The target is a DUF2141 domain-containing protein from Bacteroidota. Its binding site combines a charged, mostly basic stretch at the end of a helix with a patch of aromatic and aliphatic side chains on strands and an adjoining loop.

Target sequence: MSMSALLGFSQDSNSTKSSNNVEVAINDIGTDKGTMYYMIFDSEESFNKRKALKSSYSKITNGKTTTSFSDLPNGNYAVLCFHDVNDNQQMDLLESGIPKEQYGVSNNVFNFGPPSFDEAKFEVNNTNLTFEIELIQVL

Starting nanobody (VHH) sequence: QVQLVESGGGLVQSGDSLRLSCTASGRTSSIAAMGWYRQAPGKRRELVADIDLGGSADYADSVKGRFTISRDNTKDTVYLQMNSLKPEDTAVYYCNAVYYFSIKDYWGKGTQVTVSS

Predicted starting complex, target first:
Amino acid sequence: MSMSALLGFSQDSNSTKSSNNVEVAINDIGTDKGTMYYMIFDSEESFNKRKALKSSYSKITNGKTTTSFSDLPNGNYAVLCFHDVNDNQQMDLLESGIPKEQYGVSNNVFNFGPPSFDEAKFEVNNTNLTFEIELIQVL
Amino acid sequence: QVQLVESGGGLVQSGDSLRLSCTASGRTSSIAAMGWYRQAPGKRRELVADIDLGGSADYADSVKGRFTISRDNTKDTVYLQMNSLKPEDTAVYYCNAVYYFSIKDYWGKGTQVTVSS
């Protein structure tokens, strides 16, 4: 599975810009059922406590979905998303507690456990970012 | 059908201590964070303290040094030890839990804490 990063850097040296945009795309979803939920975090603490700075949901059309997080100050961020196939606003789990549904994380971190903020983080510094997340299934 | 059941509230005098507890049930996955919020009459609900799965805690400035949060992960229970209570601590205290891979927070029904001078 190849990781694709679509980075658009636009630096305006004259900018009084105090806000940045992050666009996230998921392009290889196998069904249009359900909703893609996205969460963005601005610190390790908020990431570990699952206290998103912002969250968003998007419908899936033709196996694709996108979202945009706007008005982000400069800083480090991480994005988590999961595919809520049955629209119950949570990830369905196996009896063991392992997720049944696919999820994704910024930098497309592949672990056998939850990703860390340090692995998932990316810097926003006076620029808008666009990148792709690839969904994975734990089992 | 996550349920959060609080206990330990009551009426006390200024300077007294109280211990709140809250047990979560109804979902088998790990709880990323548990915490306590409070709402006094005429005010917005505010964070008092929270604690993640690994035991890292955070506190509102107004309670630092007086309140201690802890959790027992084997019982999915969070505790708030409230020492040196002041009348301004009077509020309804709400338990909160955030599960991994869930969009929404879960809330208890609240327990009243009243501190008389």
């Amino acid at each position: 599975m190849s990781m694709s990063a679509l980075l658009g850097f636009s630096q305006d040296s004259n900018s009084t810009k105090s806000s940045n945009n992050v666009e996230v795309a998921i392009n290889d979803i196998g069904t249009d059922k359900g909703t893609m939920y996205y969460m963005i975090f601005d610190s390790e603490e908020s990431f570990n406590k699952r206290k998103a700075l912002k969250s968003s949901y998007s419908k899936i059309t033709n196996g694709k979905t996108t979202t945009s997080f706007s008005d982000l100050p400069n800083g480090n961020y991480a994005v988590l998303c999961f595919h809520d196939v049955n629209d119950n606003q949570q990830m369905d789990l196996l009896e063991s507690g392992i997720p049944k549904e696919q999820y994704g994380v910024s930098n497309n971190v592949f672990n056998f456990g939850p990703p860390s903020f340090d692995e998932a983080k990316f810097e926003v510094n006076n620029t808008n970012l666009t990148f792709e997340i690839e969904l994975i299934q734990v089992l | 059908q996550v349920q959060l059941v609080e206990s330990g509230g009551g009426l006390v005098q200024s300077g007294d201590s109280l211990r709140l507890s809250c047990t979560a049930s109804g979902r088998t996955s790990s709880i990323a964070a548990m915490g306590w919020y409070r709402q006094a009459p005429g005010k917005r609900r505010e964070l008092v303290a929270d604690i993640d799965l690994g035991g890292s805690a955070d506190y509102a400035d107004s309670v630092k040094g007086r309140f201690t949060i802890s959790r027992d992960n084997t019982k999915d229970t969070v505790y708030l030890q409230m020492n040196s209570l002041k009348p301004e601590d009077t509020a309804v205290y709400y338990c909160n839990a955030v599960y991994y891979f869930s969009i929404k927070d879960y809330w208890g029904k609240g327990t009243q804490v009243t501190v008389s001078s």

Numbering is sequential along each chain and follows no antibody scheme. All structures and outcomes described here are model predictions, with no experimental test behind them.

In the starting design, binder Asp50 in CDR2 forms salt bridges with target Lys49 and Lys51, while binder Ala32, Val98 and Tyr100 lie against target Arg50. In CDR3, Phe101 and Ile103 cover the nonpolar patch and form backbone-to-backbone hydrogen bonds with target Met91 and Gln89, respectively. Each step makes replacements in the working design, the best binder so far, and is compared with it. Replacements are carried forward only when the variant ranks better.

## Step 1: S102Q and I103R

With S102Q and I103R in CDR3, the variant ranks worse, and the starting design stays. Binder Ile103 rests on target Tyr37, Phe82 and Gln89, whereas Ser102 only brushes target Gln89 and Gln90. The variant cannot be placed reliably, so its contacts are unknown. A charged arginine may suit this largely aromatic surface poorly, but its effect cannot be separated from that of the glutamine.

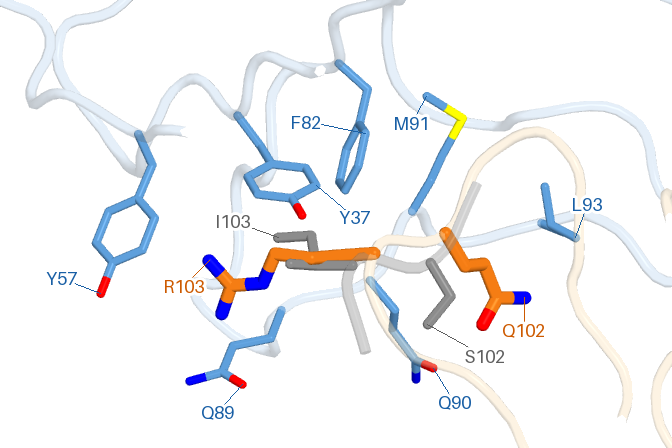
Replacements I103R and S102Q near target Tyr37, Phe82, Gln89 and Gln90, with old side chains in gray, new ones in orange and target residues in blue. Each close-up shows one of several predicted models, with close polar atoms joined by dashes; the text counts only contacts that most of the models share.

## Step 2: F101L and Y106R

The CDR3 pair F101L and Y106R is predicted to be strongly deleterious. Binder Phe101 sits against target Met91, Pro99 and Tyr103, and binder Tyr106 hydrogen-bonds to target Gln90. No dependable binding arrangement emerges for the variant. Leucine may fill the space less well than a phenyl ring, and arginine may not reproduce the tyrosine's hydrogen bond.

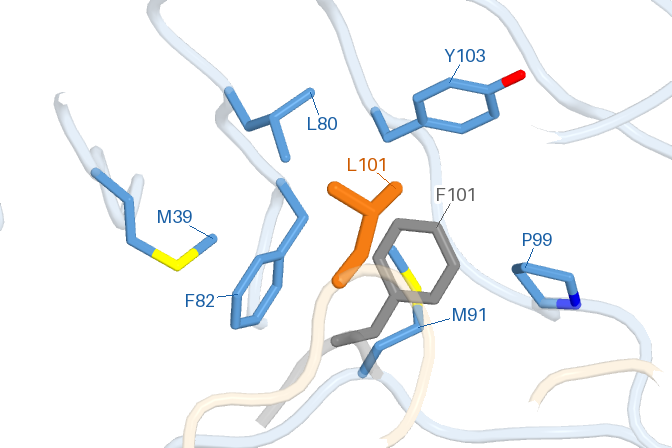
F101L among target Phe82, Met91, Pro99 and Tyr103.

## Step 3: S29I and D50Y

Combining S29I in CDR1 with D50Y in CDR2 greatly reduces predicted binding. Binder Ser29 scarcely reaches target Leu93, but Asp50 pairs with target Lys49 and Lys51, despite the like charge of target Glu45 nearby. The variant's placement is uncertain. Since tyrosine cannot form these salt bridges, their loss is a plausible cause.

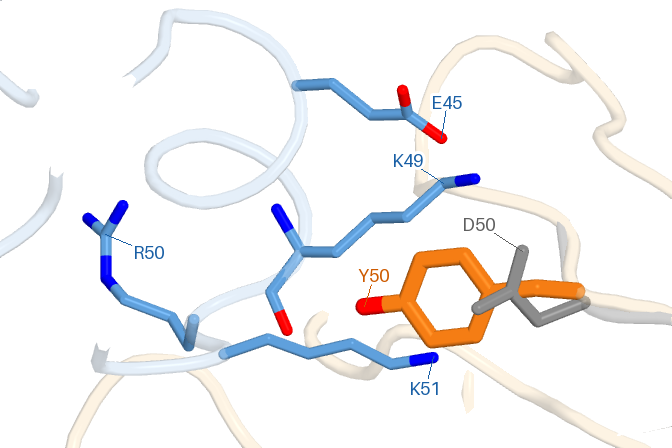
D50Y beside target Glu45, Lys49 and Lys51, with the variant overlaid on the working design's pose.

## Step 4: S29R and Y100R

The variant carrying S29R and Y100R is expected to be a much weaker binder. Binder Tyr100 lies along target Arg50, while Ser29 is peripheral. The new contacts cannot be assigned with confidence, but an arginine at position 100 would bring positive charge to an already basic surface, which suggests repulsion.

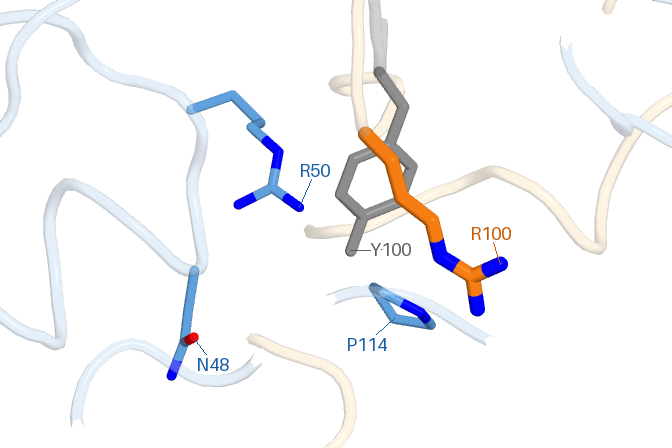
Y100R with target Asn48, Arg50 and Pro114.

## Step 5: D50F and S102N

Together, D50F and S102N rank far worse, leaving the starting design in place. Binder Asp50 again gives up the charge that complements target Lys49 and Lys51, and the model finds no convincing complex. This fits a need for the carboxylate, although the change at the lightly engaged binder Ser102 may also contribute.

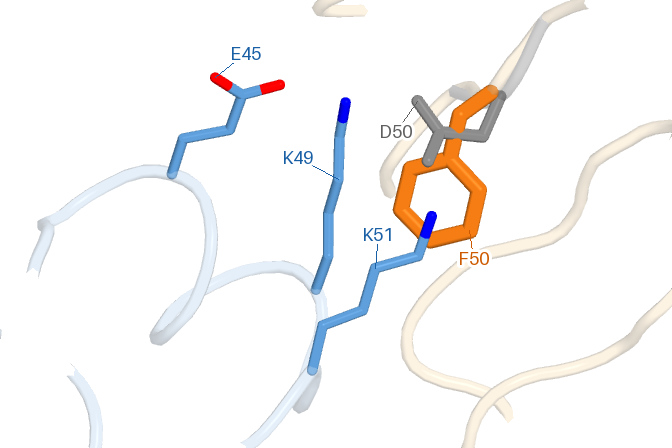
D50F superimposed on the working design's pose, near target Glu45, Lys49 and Lys51.

## Step 6: A33S and S56T

A33S in CDR1 and S56T in CDR2 are predicted to be beneficial, and both enter the working design. Binder Ser33 keeps the alanine's contact with target Lys49 and adds a hydrogen bond to that residue's backbone. Binder position 56 only grazes the same lysine, before and after. A new polar contact for little added bulk is the likelier explanation, though neither replacement is tested alone.

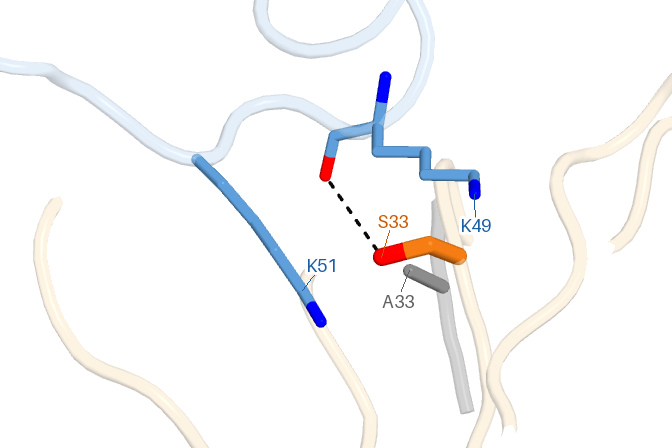
A33S next to target Lys49 and Lys51.

## Step 7: G54Y, V98I and Y100Q

With G54Y, V98I and Y100Q, predicted binding is improved, and all three are kept. Binder Tyr54 rests on target Asn48, where glycine has no persistent contact. The longer Ile98 reaches target Lys51 as well as Arg50. Binder Gln100 exchanges the tyrosine's packing on target Arg50 for hydrogen bonds through both backbone and side chain, a way to engage arginine without adding positive charge.

Elsewhere, binder Ile103 regains its backbone bond to target Gln89, missing after step 6, and binder Ala32 loses a contact with target Lys49. The gain may reflect a closer fit around the basic stretch, but it cannot be assigned to one replacement.

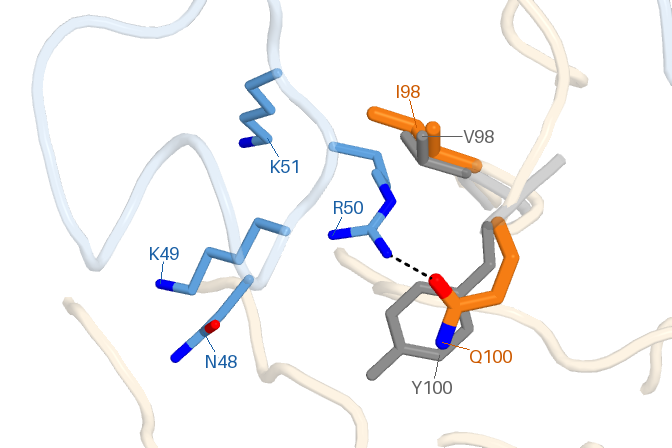
V98I and Y100Q along target Asn48, Lys49, Arg50 and Lys51.

## Step 8: S33D, D52E and S102Y

The set S33D, D52E and S102Y is predicted to be very harmful. In the working design, Ser33 bonds to the backbone of target Lys49, Asp52 lies against target Asn48 and Lys49, and Ser102 contacts target Gln90. The variant has no well-defined binding mode. All three side chains grow, so crowding is possible, and Asp33 may be unable to replace the serine's hydrogen bond.

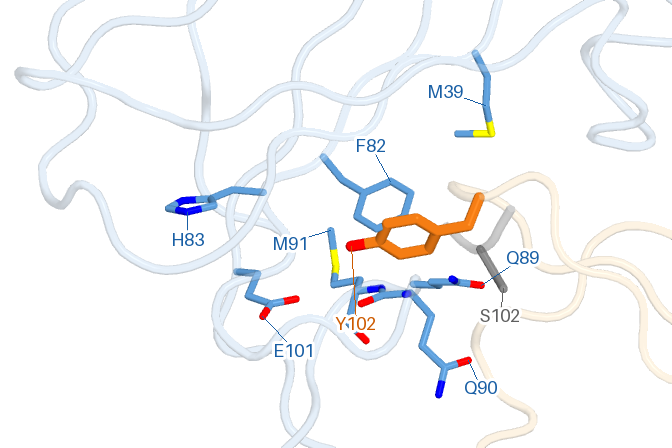
S102Y overlaid on the working design's pose, near target Phe82, Gln89, Gln90 and Met91.

## Step 9: Y54M and S102Y

Pairing Y54M with S102Y gives a design that ranks far worse. Binder Met54 loses the tyrosine's contact with target Asn48, while Tyr102 touches target Gln90 as the serine does. Binder Arg27 also loses its packing on target Gln90 and its hydrogen bonds to that residue and the Met91 backbone, though binder Ala32 recovers contact with target Lys49. The bulky Tyr102 may displace Arg27, and either replacement could account for the decline.

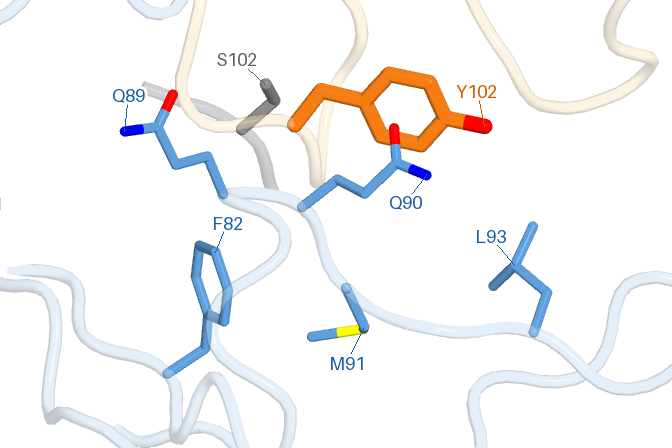
S102Y with target Gln89, Gln90, Met91 and Leu93.

## Step 10: Y99L and I103V

Y99L and I103V yield a design expected to be a stronger binder, which becomes the working design. Binder Leu99, like the tyrosine, hardly meets target Arg50. The smaller Val103 no longer reaches target Met39, but keeps the contacts with target Tyr37, Phe82 and Gln89, including the backbone bond. Binder Arg27 leaves target Gln90 and Met91 and now engages Leu93 and Leu94. These contacts do not readily explain the improvement.

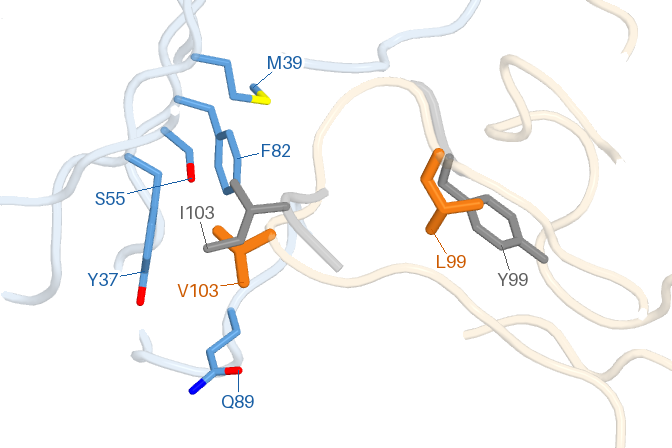
I103V and Y99L, shown with target Tyr37, Met39, Phe82 and Gln89.

## Step 11: R27D and D58R

The charge reversals R27D and D58R reduce predicted binding and are not kept. Binder Arg58 turns a like-charge approach to target Glu45 into a salt bridge, but now lies near the positive target Lys49 and Lys51. Binder Asp50 gains packing against the latter lysine. Meanwhile, Asp27 loses the arginine's contact with target Leu93 and its hydrogen bonds to the backbone of Leu93 and Leu94. That loss and the new repulsion may outweigh the gains.

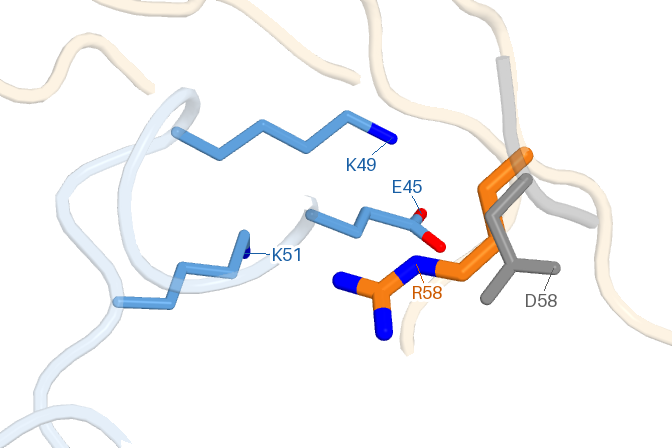
D58R near target Glu45, Lys49 and Lys51.

## Step 12: D58V, F101P and S102A

D58V, F101P and S102A are jointly predicted to be highly deleterious. Binder Phe101 lies against target Phe82, Met91 and Tyr103 and bonds to the Met91 backbone. Proline has neither an aromatic ring nor a backbone NH, so it could disrupt both interactions, although the variant cannot be reliably positioned. Any benefit from removing binder Asp58 near target Glu45 is hidden, as is the effect of Ala102.

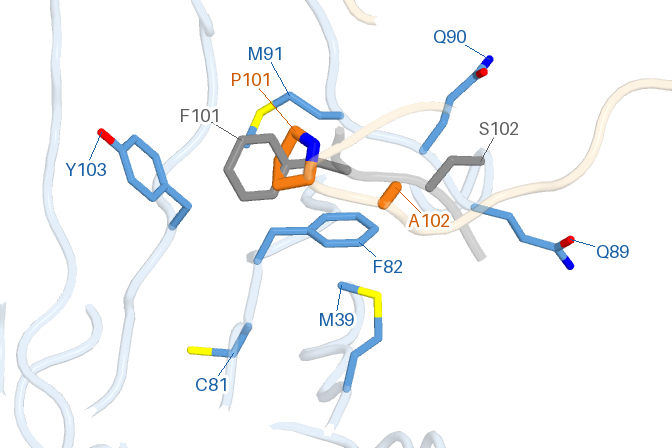
F101P and S102A superimposed on the working design's pose, beside target Phe82, Gln90, Met91 and Tyr103.

## Step 13: S33Y and S102W

Introducing S33Y and S102W is expected to give a far weaker binder. Binder Ser33 sits close against target Lys49, and Ser102 makes only glancing contact with target Met39, Phe82, Gln89 and Gln90. The modelled complex is too uncertain to show new contacts. Large rings may not fit at these positions, since light contact does not necessarily mean spare room.

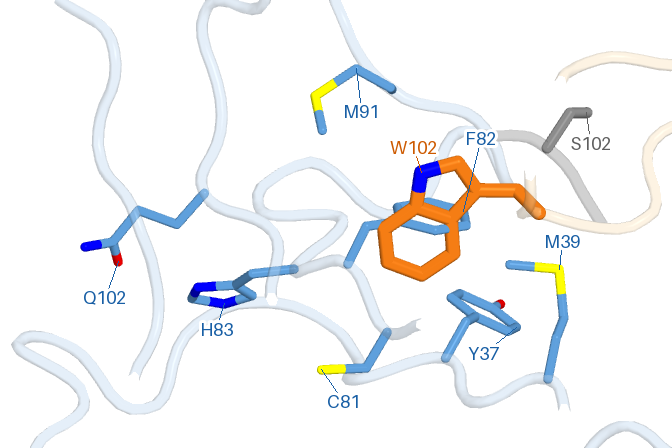
S102W laid over the working design's pose, among target Tyr37, Met39, Phe82 and Met91.

## Step 14: D52Y, Y54H and L99F

The variant with D52Y, Y54H and L99F ranks far worse. In the working design, Asp52 contacts target Asn48 and Lys49, Tyr54 covers that same asparagine, and Leu99 is marginal to the interface. Disturbance of the CDR2 fit around target Asn48 is plausible, but without a trustworthy structure the cause remains open.

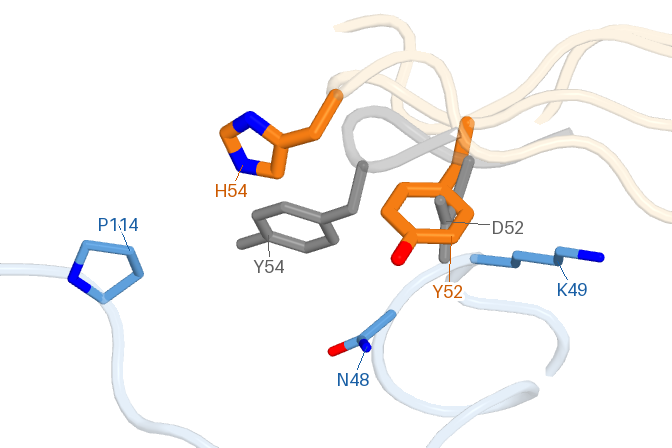
D52Y and Y54H overlaid on the working design's pose, near target Asn48, Lys49 and Pro114.

## Step 15: R27T, S30I and D52S

R27T, S30I and D52S are predicted to be harmful in combination and are discarded. Binder Thr27 loses the arginine's hold on target Leu93 and Leu94, and Ile30 only skims Leu93, as the serine does. Binder Ser52 keeps contact with target Lys49 but not Asn48, and binder Gln100 loses its side-chain hydrogen bond to target Arg50. The shorter side chains at 27 and 52 appear to give up contacts without supplying new ones.

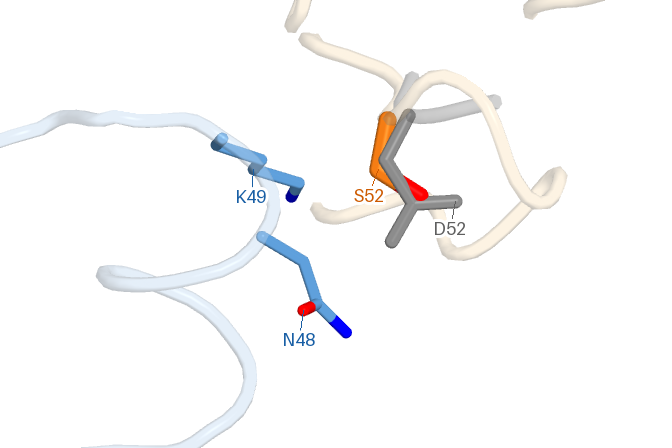
D52S beside target Asn48 and Lys49.

## The final design and what the target favors

The best design is that of step 10, carrying A33S, G54Y, S56T, V98I, Y99L, Y100Q and I103V. It ranks far better than the start, and its interface is predicted with confidence.

Final sequence: QVQLVESGGGLVQSGDSLRLSCTASGRTSSIASMGWYRQAPGKRRELVADIDLYGTADYADSVKGRFTISRDNTKDTVYLQMNSLKPEDTAVYYCNAILQFSVKDYWGKGTQVTVSS

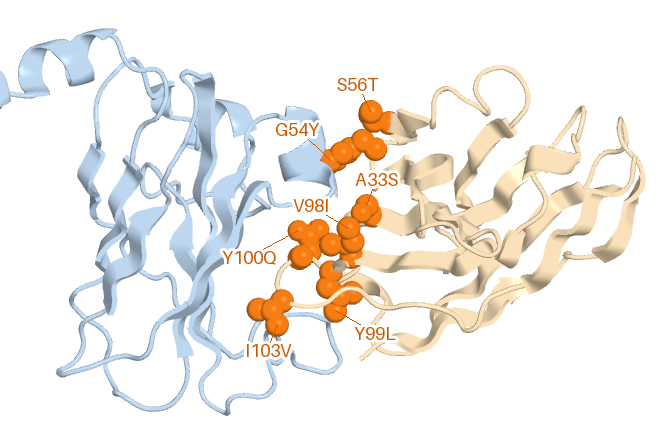
The final complex, with the target in pale blue, the binder in pale orange and side chains that differ from the start as orange spheres.

Along the target's Asn48 to Lys51 stretch, the predictions favor an acidic side chain at binder position 50 to pair with the lysines, and a small hydrogen-bonding one at 33. Around these, they favor Asp52 and Tyr54 against target Asn48, aliphatic Ile98 across target Arg50 and Lys51, and neutral, polar Gln100 at Arg50. The binder's framework Tyr37 adds a hydrogen bond to target Lys51.

On the nonpolar patch, they favor an aromatic ring at binder position 101 and a branched aliphatic residue at 103, with backbones able to bond to target Met91 and Gln89. Binder Arg27 and Tyr106 supply further hydrogen bonds to that target loop.

The predictions disfavor variants with aromatic residues at binder positions 33, 50, 52 or 102, arginine at 58, 100, 103 or 106, or the loss of Phe101 or Arg27. Because every step combines replacements, each of these single-position preferences remains an inference.